# Varying an antibody Fv against a Rho termination factor N-terminal domain protein

The target is a Rho termination factor N-terminal domain-containing protein from Marinilactibacillus psychrotolerans, possibly just one domain of it.

Target sequence: MEDKQYVAVEYFRDMEDENTEYDFGTIYPREGVDVPEERIQSLLTGKNRRNKKMIMEIKRLDPKLSKEEELEALKVDELKELAEQKEVEYDSKTTKPQLIKALLEAKE

Starting Fv: VH: EVQLVESGGGLVQPGGSLRLSCAASGFTVSDNAIHWVRQAPGKGLEWVGALFPTGSTSYNSNLKSRFTISRDTSKNTVYLQMNSLRAEDTAVYYCARSGGLFFDYYFDYWGQGTLVTVSS VL: DIQMTQSPSSLSASVGDRVTITCRASESIEDDLSWYQQKPGKAPKLLIYNANNLQSGVPSRFSGSGSGTDFTLTISSLQPEDFATYYCKQEWMAPFTFGQGTKVEIK

Structure prediction before any mutation:
């Protein structure tokens, strides 16, 4: 039985968990912490003060994955949603590798 | 109407303990973060710590070994337990509420405060 | 910890004056800044949240501006009931920290 896995897609600090810092690509939650499902949904959906999706689900997660490997695990539609949120430009000709490269170069 | 009412302040000797209460009405205390803020006489405001809806706590690092925040949901009340009190802990202690959304930590309602005096 | 520095520490003004109070953060706090008014012997009262949003019931002569590190509270036409001490607070990172306060006195 596999637990759901999440990765941060925006920078934030969790002041309700010891100021834990989550940079882009950091696994959420940190090891050893349980968070309420309500918190997960707030961060996934953008129903929070920042009006942003702060985490995304990754169906296969390895703590040693690089940022690029984490982005490769996302579907193209998910990458496009992230690009729009981060104001990264793309068009109908943009390939998945090109989109991932642009996201890796984007400011966090 | 949302209200917060502090109580339990008073005169205490150095090394002593006090428990302050923050009684909430007009909302369920576990739906919001509740914060403690103190103000020494003639001085500014200092955040002491908070109890979040999840039950987790955060403290100003200068105070956390001596102060503990808890709640009793059946009484709709948050507590500040203060131990090993020192003269510099003399202050008015306020409780304050912040919103229920994650990242939402401005204080929309405050209690009237309760005075703690730590003196020989 | 994030340090919040208010300027000025005190000011004297007349009814009708435009009053400006500044708050500077030691690092970027985006717009996670709130402003409070405190009268002697009373609890603080929220004026402005999220840097520039007016709290319900607060007169429209109060406004907030800024983002990042530099923030301003403005009272467009000072009224007799506005003589108080004003505090900014950052809520970007715990511990949440207040500025040292700005006392506004009648001239």
């Amino acid at each position: 039985m596999e637990d759901k896995q999440y990765v941060a897609v925006e920078y934030f600090r969790d002041m309700e968990d010891e100021n834990t810092e989550y940079d882009f690509g950091t696994i959420y939650p940190r090891e050893g912490v349980d968070v309420p499902e309500e918190r997960i949904q707030s961060l996934l959906t953008g129903k929070n003060r920042r009006n942003k999706k702060m985490i995304m689900e990754i169906k296969r997660l390895d703590p040693k994955l690089s940022k690029e490997e984490e982005l490769e695990a996302l579907k193209v539609d998910e990458l496009k949603e992230l690009a729009e949120q981060k104001e990264v430009e793309y068009d109908s000709k943009t390939t998945k590798p090109q989109l991932i490269k642009a996201l890796l170069e984007a400011k966090e | 109407e949302v209200q917060l009412v502090e109580s339990g302040g008073g005169l205490v000797q150095p090394g002593g303990s006090l428990r302050l209460s923050c009684a909430a009405s007009g909302f369920t205390v576990s739906d919001n973060a509740i914060h403690w803020v103190r103000q020494a006489p003639g001085k500014g405001l200092e955040w002491v710590g908070a109890l979040f809806p999840t039950g987790s706590t955060s403290y100003n690092s200068n105070l956390k070994s001596r102060f503990t925040i808890s709640r009793d949901t059946s009484k709709n009340t948050v507590y500040l337990q203060m131990n090993s009190l020192r003269a510099e802990d003399t202050a008015v202690y306020y409780c304050a509420r912040s919103g229920g959304l994650f990242f939402d930590y401005y204080f929309d309602y405050w209690g009237q405060g309760t005075l703690v005096t730590v003196s020989s | 910890d994030i340090q919040m520095t208010q300027s000025p520490s005190s000011l004297s003004a007349s009814v009708g004056d435009r009053v400006t109070i500044t708050c500077r953060a030691s690092e970027s706090i985006e717009d996670d800044l709130s402003w409070y008014q405190q009268k002697p012997g009373k609890a603080p009262k929220l004026l402005i949240y999220n840097a520039n949003n007016l709290q319900s019931g607060v007169p429209s002569r109060f406004s907030g501006s800024g983002s990042g590190t530099d923030f301003t509270l403005t009272i467009s036409s000072l009224q007799p009931e506005d003589f108080a001490t004003y505090y900014c607070k950052q809520e970007w990172m715990a511990p949440f920290t207040f500025g040292q306060g700005t006392k506004v006195e009648i001239k």

Numbering is sequential along each chain. Antibody residues are marked VH or VL, and unmarked residues belong to the target.

The site combines a stretch around Met15 and Glu16, a helix carrying Arg39 and Leu43, and a loop bearing Asn48, Arg49 and Arg50. CDR-H3 spans all three, CDR-H2 and CDR-L3 flank Met15, and acidic CDR-L1 residues face the loop's arginines.

All structures and binding effects here are computed, and none has been measured. Each variant is compared with the parent sequence, the best design up to that point.

## 1. VH Ser56, VL Trp92 and VL Ala94

This variant changes VH serine 56 to arginine, VL tryptophan 92 to tyrosine and VL alanine 94 to leucine. The serine hydrogen-bonds to the Glu16 backbone, the tryptophan lies against Tyr11 and Arg50, and the alanine touches Met15 while its backbone bonds to Asn19.

Predicted affinity rises, and all three substitutions enter the parent sequence. VH Arg56 forms a salt bridge with Asp17, VL Tyr92 only grazes Arg13 and Met15, and VL Leu94 keeps Met15 but loses Asn19. The new charge pair plausibly helps, though no substitution is tested alone.

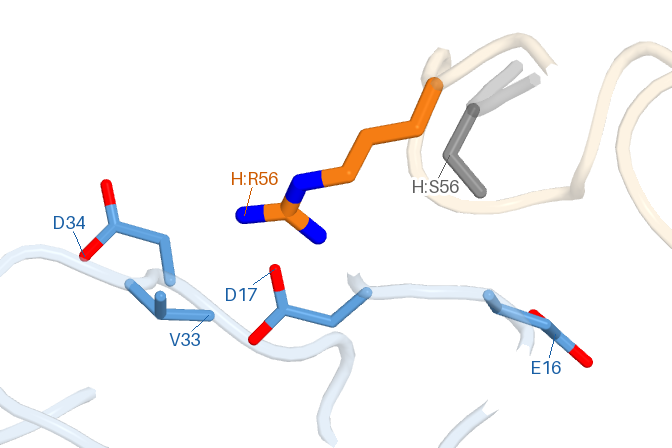
VH serine 56 to arginine near Glu16 and Asp17, with the old side chain gray, the new one orange and target residues blue. Only one of the repeated predictions is pictured each time, with dashes for its possible hydrogen bonds; the text follows the consensus of the predictions, so the two can differ.

## 2. VH Tyr105

In CDR-H3, VH tyrosine 105 to isoleucine replaces a residue that rests against Met15 and Glu16 and hydrogen-bonds to the latter.

The predicted loss is large, so tyrosine stays. No reliable binding arrangement emerges. Isoleucine offers neither a flat ring nor a polar tip, and both may matter here.

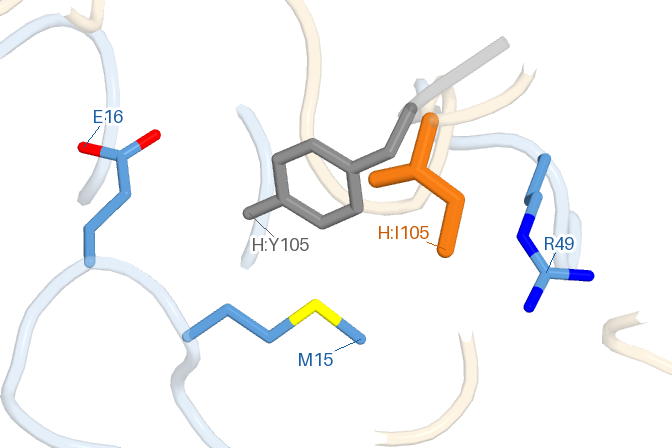
VH tyrosine 105 to isoleucine, with Met15, Glu16 and Arg49.

## 3. VL Phe96

VL phenylalanine 96 to arginine alters a CDR-L3 side chain that leans on Met15.

Predicted affinity falls steeply and the variant is dropped. Its placement on the target is uncertain, but a charged group is probably a poor partner for a nonpolar methionine.

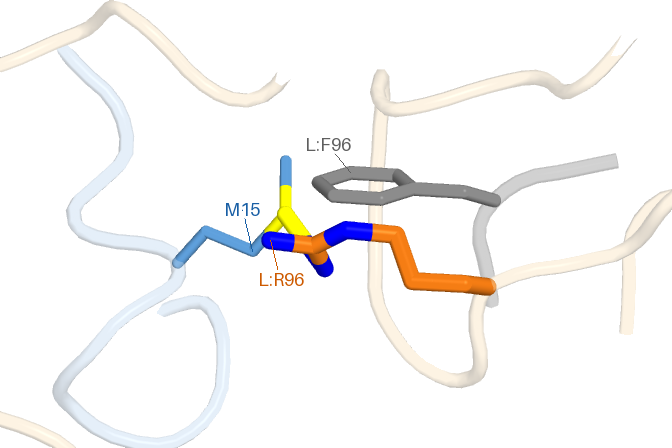
VL phenylalanine 96 to arginine, beside Met15.

## 4. VH Phe102

VH phenylalanine 102 to glycine removes a CDR-H3 ring that contacts Glu16, Arg39 and Leu43. This residue also shares a backbone hydrogen bond with Arg49.

A large predicted loss leaves the parent sequence unchanged, and the complex cannot be modelled with confidence. Glycine likely gives up packing and loosens the backbone that meets Arg49.

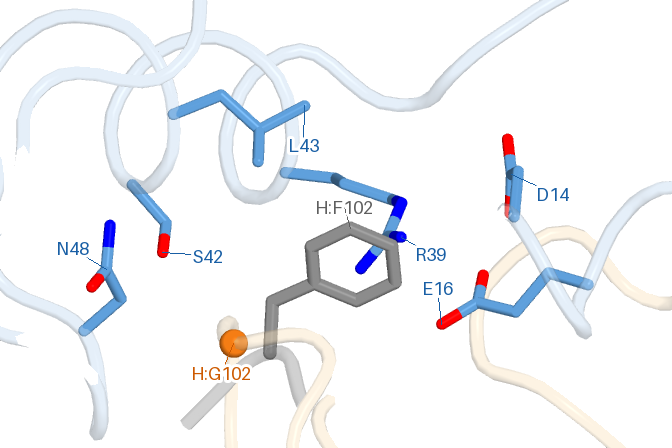
VH phenylalanine 102 to glycine, with Glu16, Arg39 and Leu43.

## 5. VH Phe102

VH phenylalanine 102 to valine exchanges the same ring, lying against Glu16, Arg39 and Leu43, for a short branched side chain.

The predicted gain is large, and valine is carried forward. It fits against Arg39, Ser42 and Asn48 and keeps the backbone bond to Arg49. The gain comes even though VH Phe103 stops touching Arg49 and VL Asp32 loses its salt bridge to Arg50. Taken with glycine, this suggests that the position needs some bulk, but that a compact group fits beside the helix better than a ring.

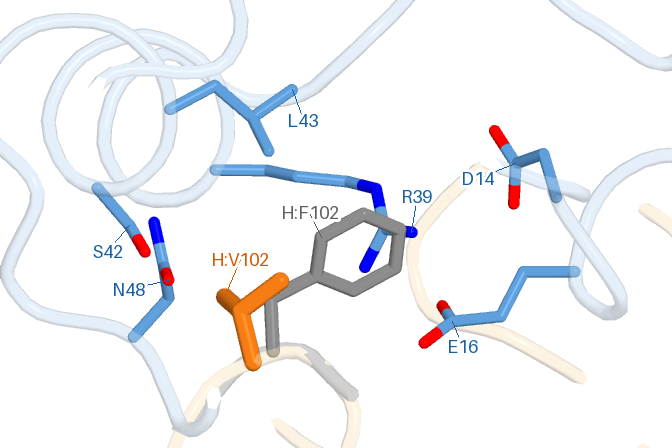
VH phenylalanine 102 to valine, with Arg39, Ser42 and Asn48.

## 6. VH Phe103, VH Tyr105 and VL Tyr92

Here the substitutions are VH phenylalanine 103 to tyrosine, VH tyrosine 105 to arginine and VL tyrosine 92 to phenylalanine. VH Phe103 nestles among Phe12, Leu43, Asn48, Arg50 and Met54, and VH Tyr105 covers Met15 and Glu16. In the current parent, the VL Tyr92 backbone bonds to Arg13.

Predicted affinity falls sharply, and none is kept. With no dependable model, the cause is open. A hydroxyl in a largely nonpolar pocket and the missing ring at VH 105 are both candidates.

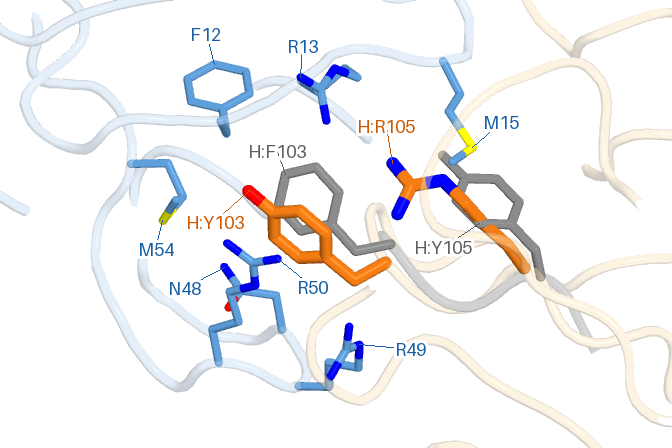
VH phenylalanine 103 to tyrosine and tyrosine 105 to arginine, with Phe12, Met15 and Met54.

## 7. VH Phe52, VH Pro53 and VL Tyr92

VH phenylalanine 52 to valine and VH proline 53 to threonine, both in CDR-H2, accompany VL tyrosine 92 to methionine. The phenylalanine rests on Glu16, the proline skims Glu16 and Pro36, and the tyrosine's backbone bonds to Arg13.

The set is discarded after a large predicted loss. VH Val52 still touches Glu16, and VH Thr53 and VH Thr54 gain hydrogen bonds to it, while VL Met92 loses the Arg13 bond. The added bonds may not repay the loss of two aromatic rings and proline's rigidity.

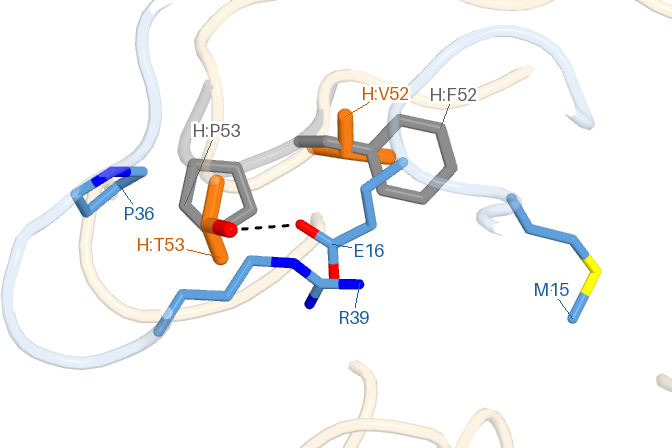
VH proline 53 to threonine and phenylalanine 52 to valine, near Glu16 and Pro36.

## 8. VL Glu91

VL glutamate 91 to methionine changes a CDR-L3 residue that only brushes Met15.

Predicted affinity falls, so glutamate remains. Methionine is just as peripheral, but VH Val102 loses contact with Asn48 and VH Asp104 loses a salt bridge with Arg49. The glutamate may support CDR-H3 indirectly.

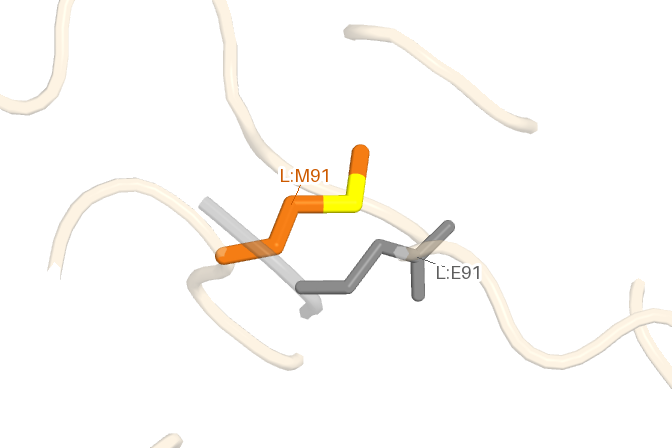
VL glutamate 91 to methionine, with no target residue close enough to draw.

## 9. VH Tyr105

VH tyrosine 105 to glutamine puts a flexible amide in place of the phenol that covers Met15 and Glu16 and bonds to the latter.

The result is a large predicted loss, and tyrosine is retained. Glutamine preserves the Met15 contact and the hydrogen bond but no longer lies against Glu16. The bond alone thus seems insufficient without the ring's broad surface.

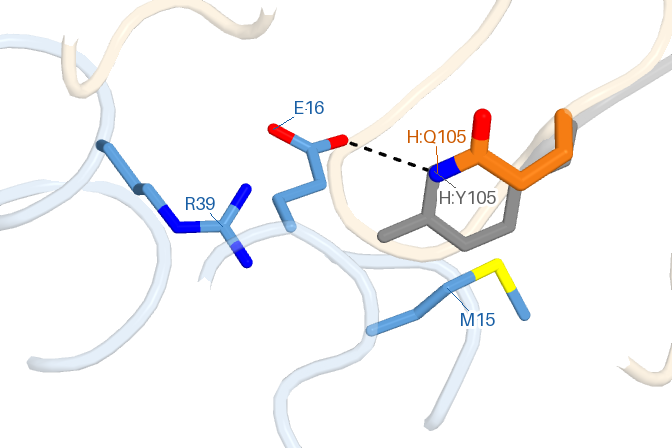
VH tyrosine 105 to glutamine, with Met15 and Glu16.

## 10. VH Phe52, VH Phe103 and VH Asp104

This variant combines VH phenylalanine 52 to lysine, phenylalanine 103 to tryptophan and aspartate 104 to phenylalanine. The original residues respectively touch Glu16, fill the pocket between Phe12 and Met54, and form a salt bridge with Arg49.

Predicted affinity drops steeply, the parent stands, and no trustworthy complex emerges. Tryptophan may crowd the pocket and Arg49 loses an acidic partner, but the effects cannot be separated.

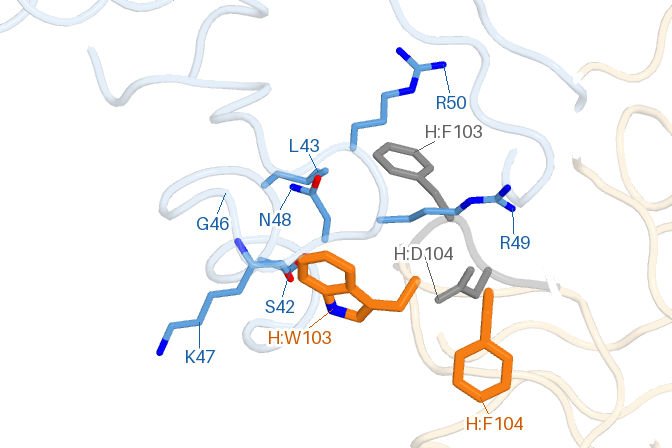
VH phenylalanine 103 to tryptophan and aspartate 104 to phenylalanine, laid onto the parent's pose near Leu43, Arg49 and Arg50.

## 11. VH Val102, VH Tyr105 and VL Asn50

VH valine 102 to glycine and VH tyrosine 105 to serine come with VL asparagine 50 to lysine, in CDR-L2. The valine contacts Arg39, Ser42 and Asn48, the tyrosine covers Met15 and Glu16, and the asparagine hydrogen-bonds to Arg49.

A large predicted loss rules out the combination, whose binding geometry is unresolved. Both VH substitutions remove packing surface, and lysine could bring a repelling charge toward Arg49.

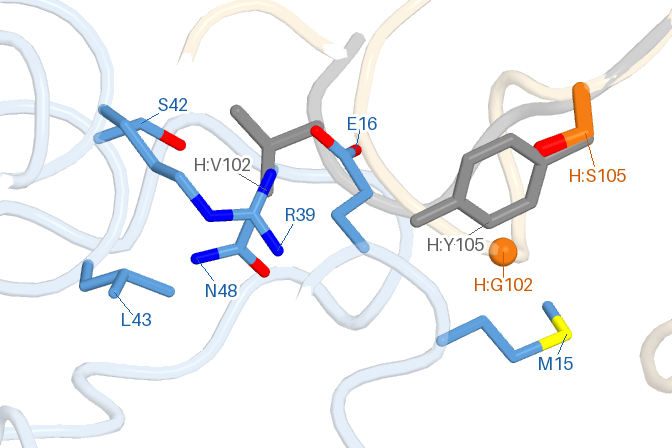
VH valine 102 to glycine and tyrosine 105 to serine, laid onto the parent's pose near Met15, Glu16 and Arg39.

## 12. VH Thr54

VH threonine 54 to serine trims a methyl group from a CDR-H2 residue that touches Pro36.

This brings a predicted gain, and serine joins the parent sequence. It still touches Pro36, so the contacts do not explain the improvement.

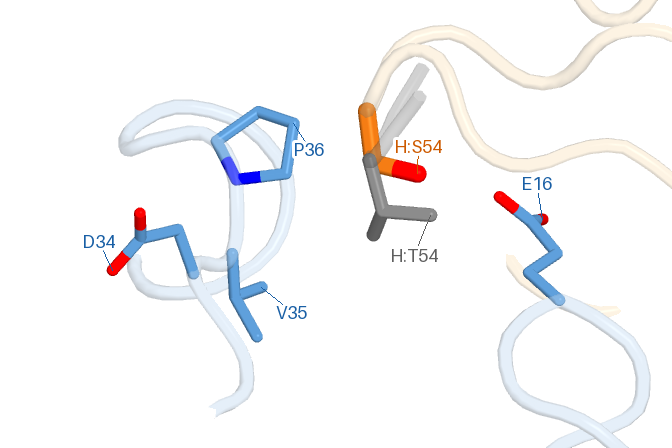
VH threonine 54 to serine, with Asp34, Val35 and Pro36.

## 13. VH Phe103

VH phenylalanine 103 to alanine takes away the ring surrounded by Phe12, Leu43, Asn48, Arg50 and Met54.

Predicted affinity falls heavily, so phenylalanine stays. The Fv cannot be placed reliably. A methyl group would leave the pocket mostly empty, which suggests that the ring is an anchor.

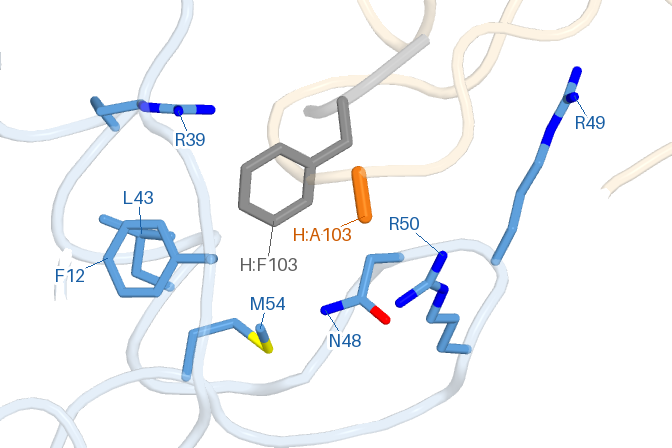
VH phenylalanine 103 to alanine, with Phe12, Leu43 and Met54.

## 14. VH Arg56, VL Tyr92 and VL Leu94

The substitutions are VH arginine 56 to lysine, VL tyrosine 92 to phenylalanine and VL leucine 94 to glycine. The arginine now bridges Asp17 and Glu18, despite the like charge of nearby Arg30. The tyrosine touches Arg13 and bonds to it through its backbone, and the leucine meets Met15.

The predicted loss is large and nothing carries over. VH Lys56 makes neither salt bridge, VL Phe92 keeps only the packing with Arg13, and VL Gly94 trades Met15 for a backbone bond to Asn19. Any of these could contribute, but a positive charge alone does not reproduce arginine's contacts in this model.

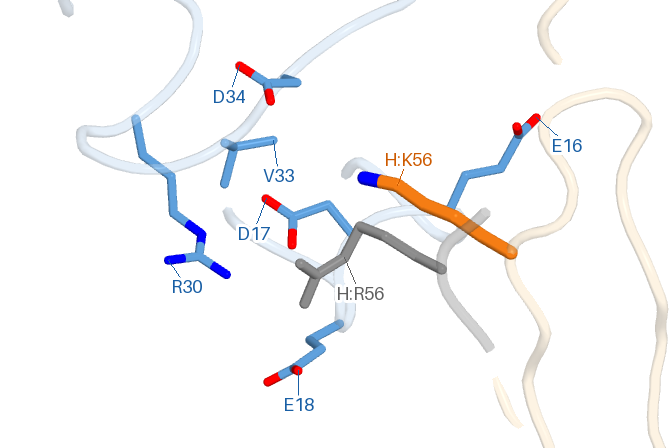
VH arginine 56 to lysine, with Asp17, Glu18 and Arg30.

## 15. VL Leu94

VL leucine 94 to proline alters a CDR-L3 contact with Met15.

Predicted affinity is essentially unchanged, and the parent keeps leucine. Proline also sits against Met15, so either nonpolar shape appears adequate.

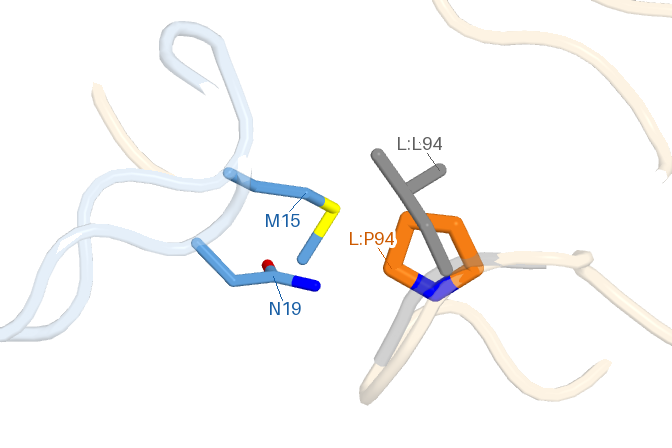
VL leucine 94 to proline, with Met15 and Asn19.

## 16. VH Phe103

VH phenylalanine 103 to arginine swaps the ring enclosed by Phe12, Leu43, Asn48, Arg50 and Met54 for a long, charged side chain.

A large predicted loss follows, with no credible complex, and the variant is set aside. Burying a positive charge among nonpolar residues and beside Arg50 is probably costly.

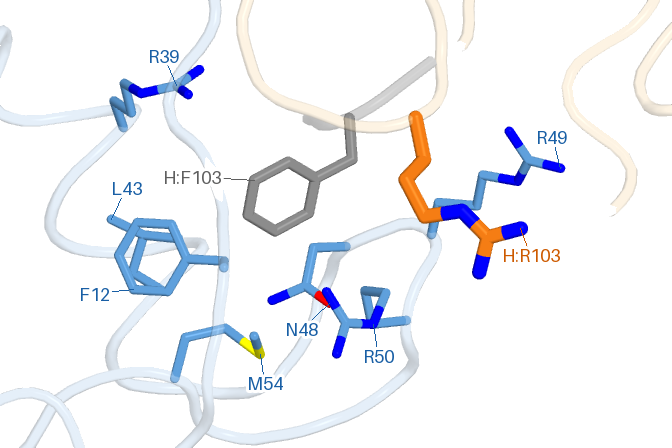
VH phenylalanine 103 to arginine, laid onto the parent's pose near Phe12, Leu43 and Arg50.

## 17. VH Phe52, VH Arg56 and VL Tyr92

VH phenylalanine 52 to leucine is combined with VH arginine 56 to serine and VL tyrosine 92 to isoleucine. The outgoing residues engage Glu16, the Asp17 and Glu18 pair, and Arg13, respectively.

Predicted affinity falls a long way, and the parent is kept. VH Leu52 retains Glu16, but VH Ser56 makes no salt bridges and VL Ile92 hardly reaches Arg13. VH Tyr105 also lets go of Glu16, and VH Val102 of Asn48. New contacts from VH Ser54 to Glu16, VL Met93 to Arg13 and VL Leu94 to Asn19 apparently do not compensate.

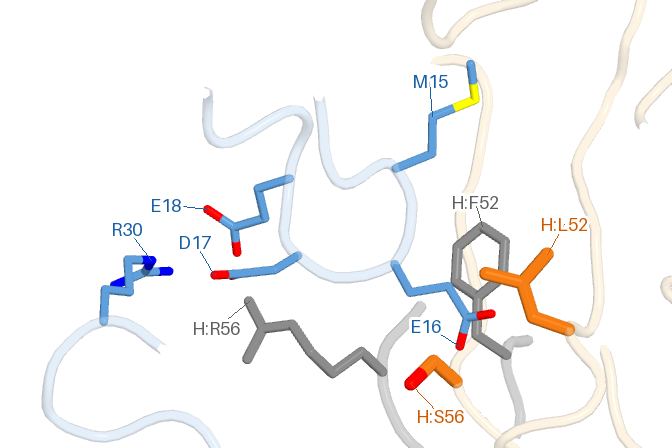
VH arginine 56 to serine and phenylalanine 52 to leucine, with Glu16, Asp17 and Glu18.

## The resulting design

Variant 12 is the best overall, with a confidently modelled interface and a large predicted gain over the start. It carries VH Ser54, Arg56 and Val102, together with VL Tyr92 and Leu94.

Final Fv: VH: EVQLVESGGGLVQPGGSLRLSCAASGFTVSDNAIHWVRQAPGKGLEWVGALFPSGRTSYNSNLKSRFTISRDTSKNTVYLQMNSLRAEDTAVYYCARSGGLVFDYYFDYWGQGTLVTVSS VL: DIQMTQSPSSLSASVGDRVTITCRASESIEDDLSWYQQKPGKAPKLLIYNANNLQSGVPSRFSGSGSGTDFTLTISSLQPEDFATYYCKQEYMLPFTFGQGTKVEIK

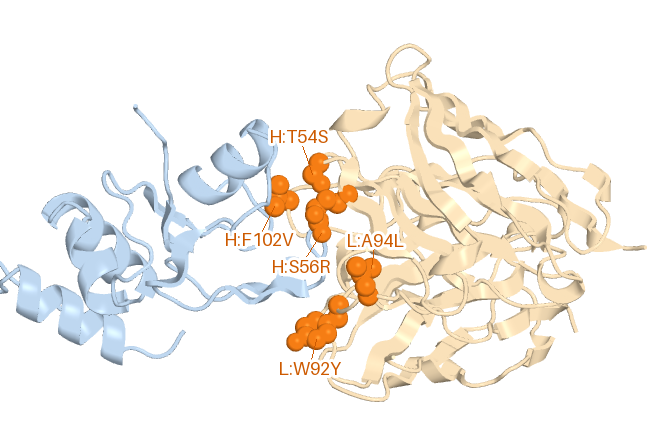
The final complex, with the target pale blue, the Fv pale orange and side chains that differ from the start as orange spheres.

## What this target wants from a binder

The predictions favor an interface built on CDR-H3. VH 102 does best with compact valine beside Arg39 and Ser42, VH 103 with phenylalanine in the pocket of Phe12, Leu43 and Met54, and VH 105 with tyrosine across Met15 and Glu16. Met15 also suits nonpolar partners: phenylalanine at VL 96, and leucine or proline at VL 94.

Around this core, the models pair Arg49 with VH Asp104, VL Asp31, VL Asp32 and VL Asn50, and the acidic Asp17 and Glu18 with VH Arg56. Serine is preferred to threonine at VH 54, and VL Glu91 is worth keeping despite its minimal contact. Support for VH Phe52, VH Arg56 and VL Tyr92 is less direct, since they change only in combinations.

The predictions argue against glycine at VH 102, emptying or charging the pocket around VH 103, removing the ring at VH 105, and placing arginine against Met15 at VL 96.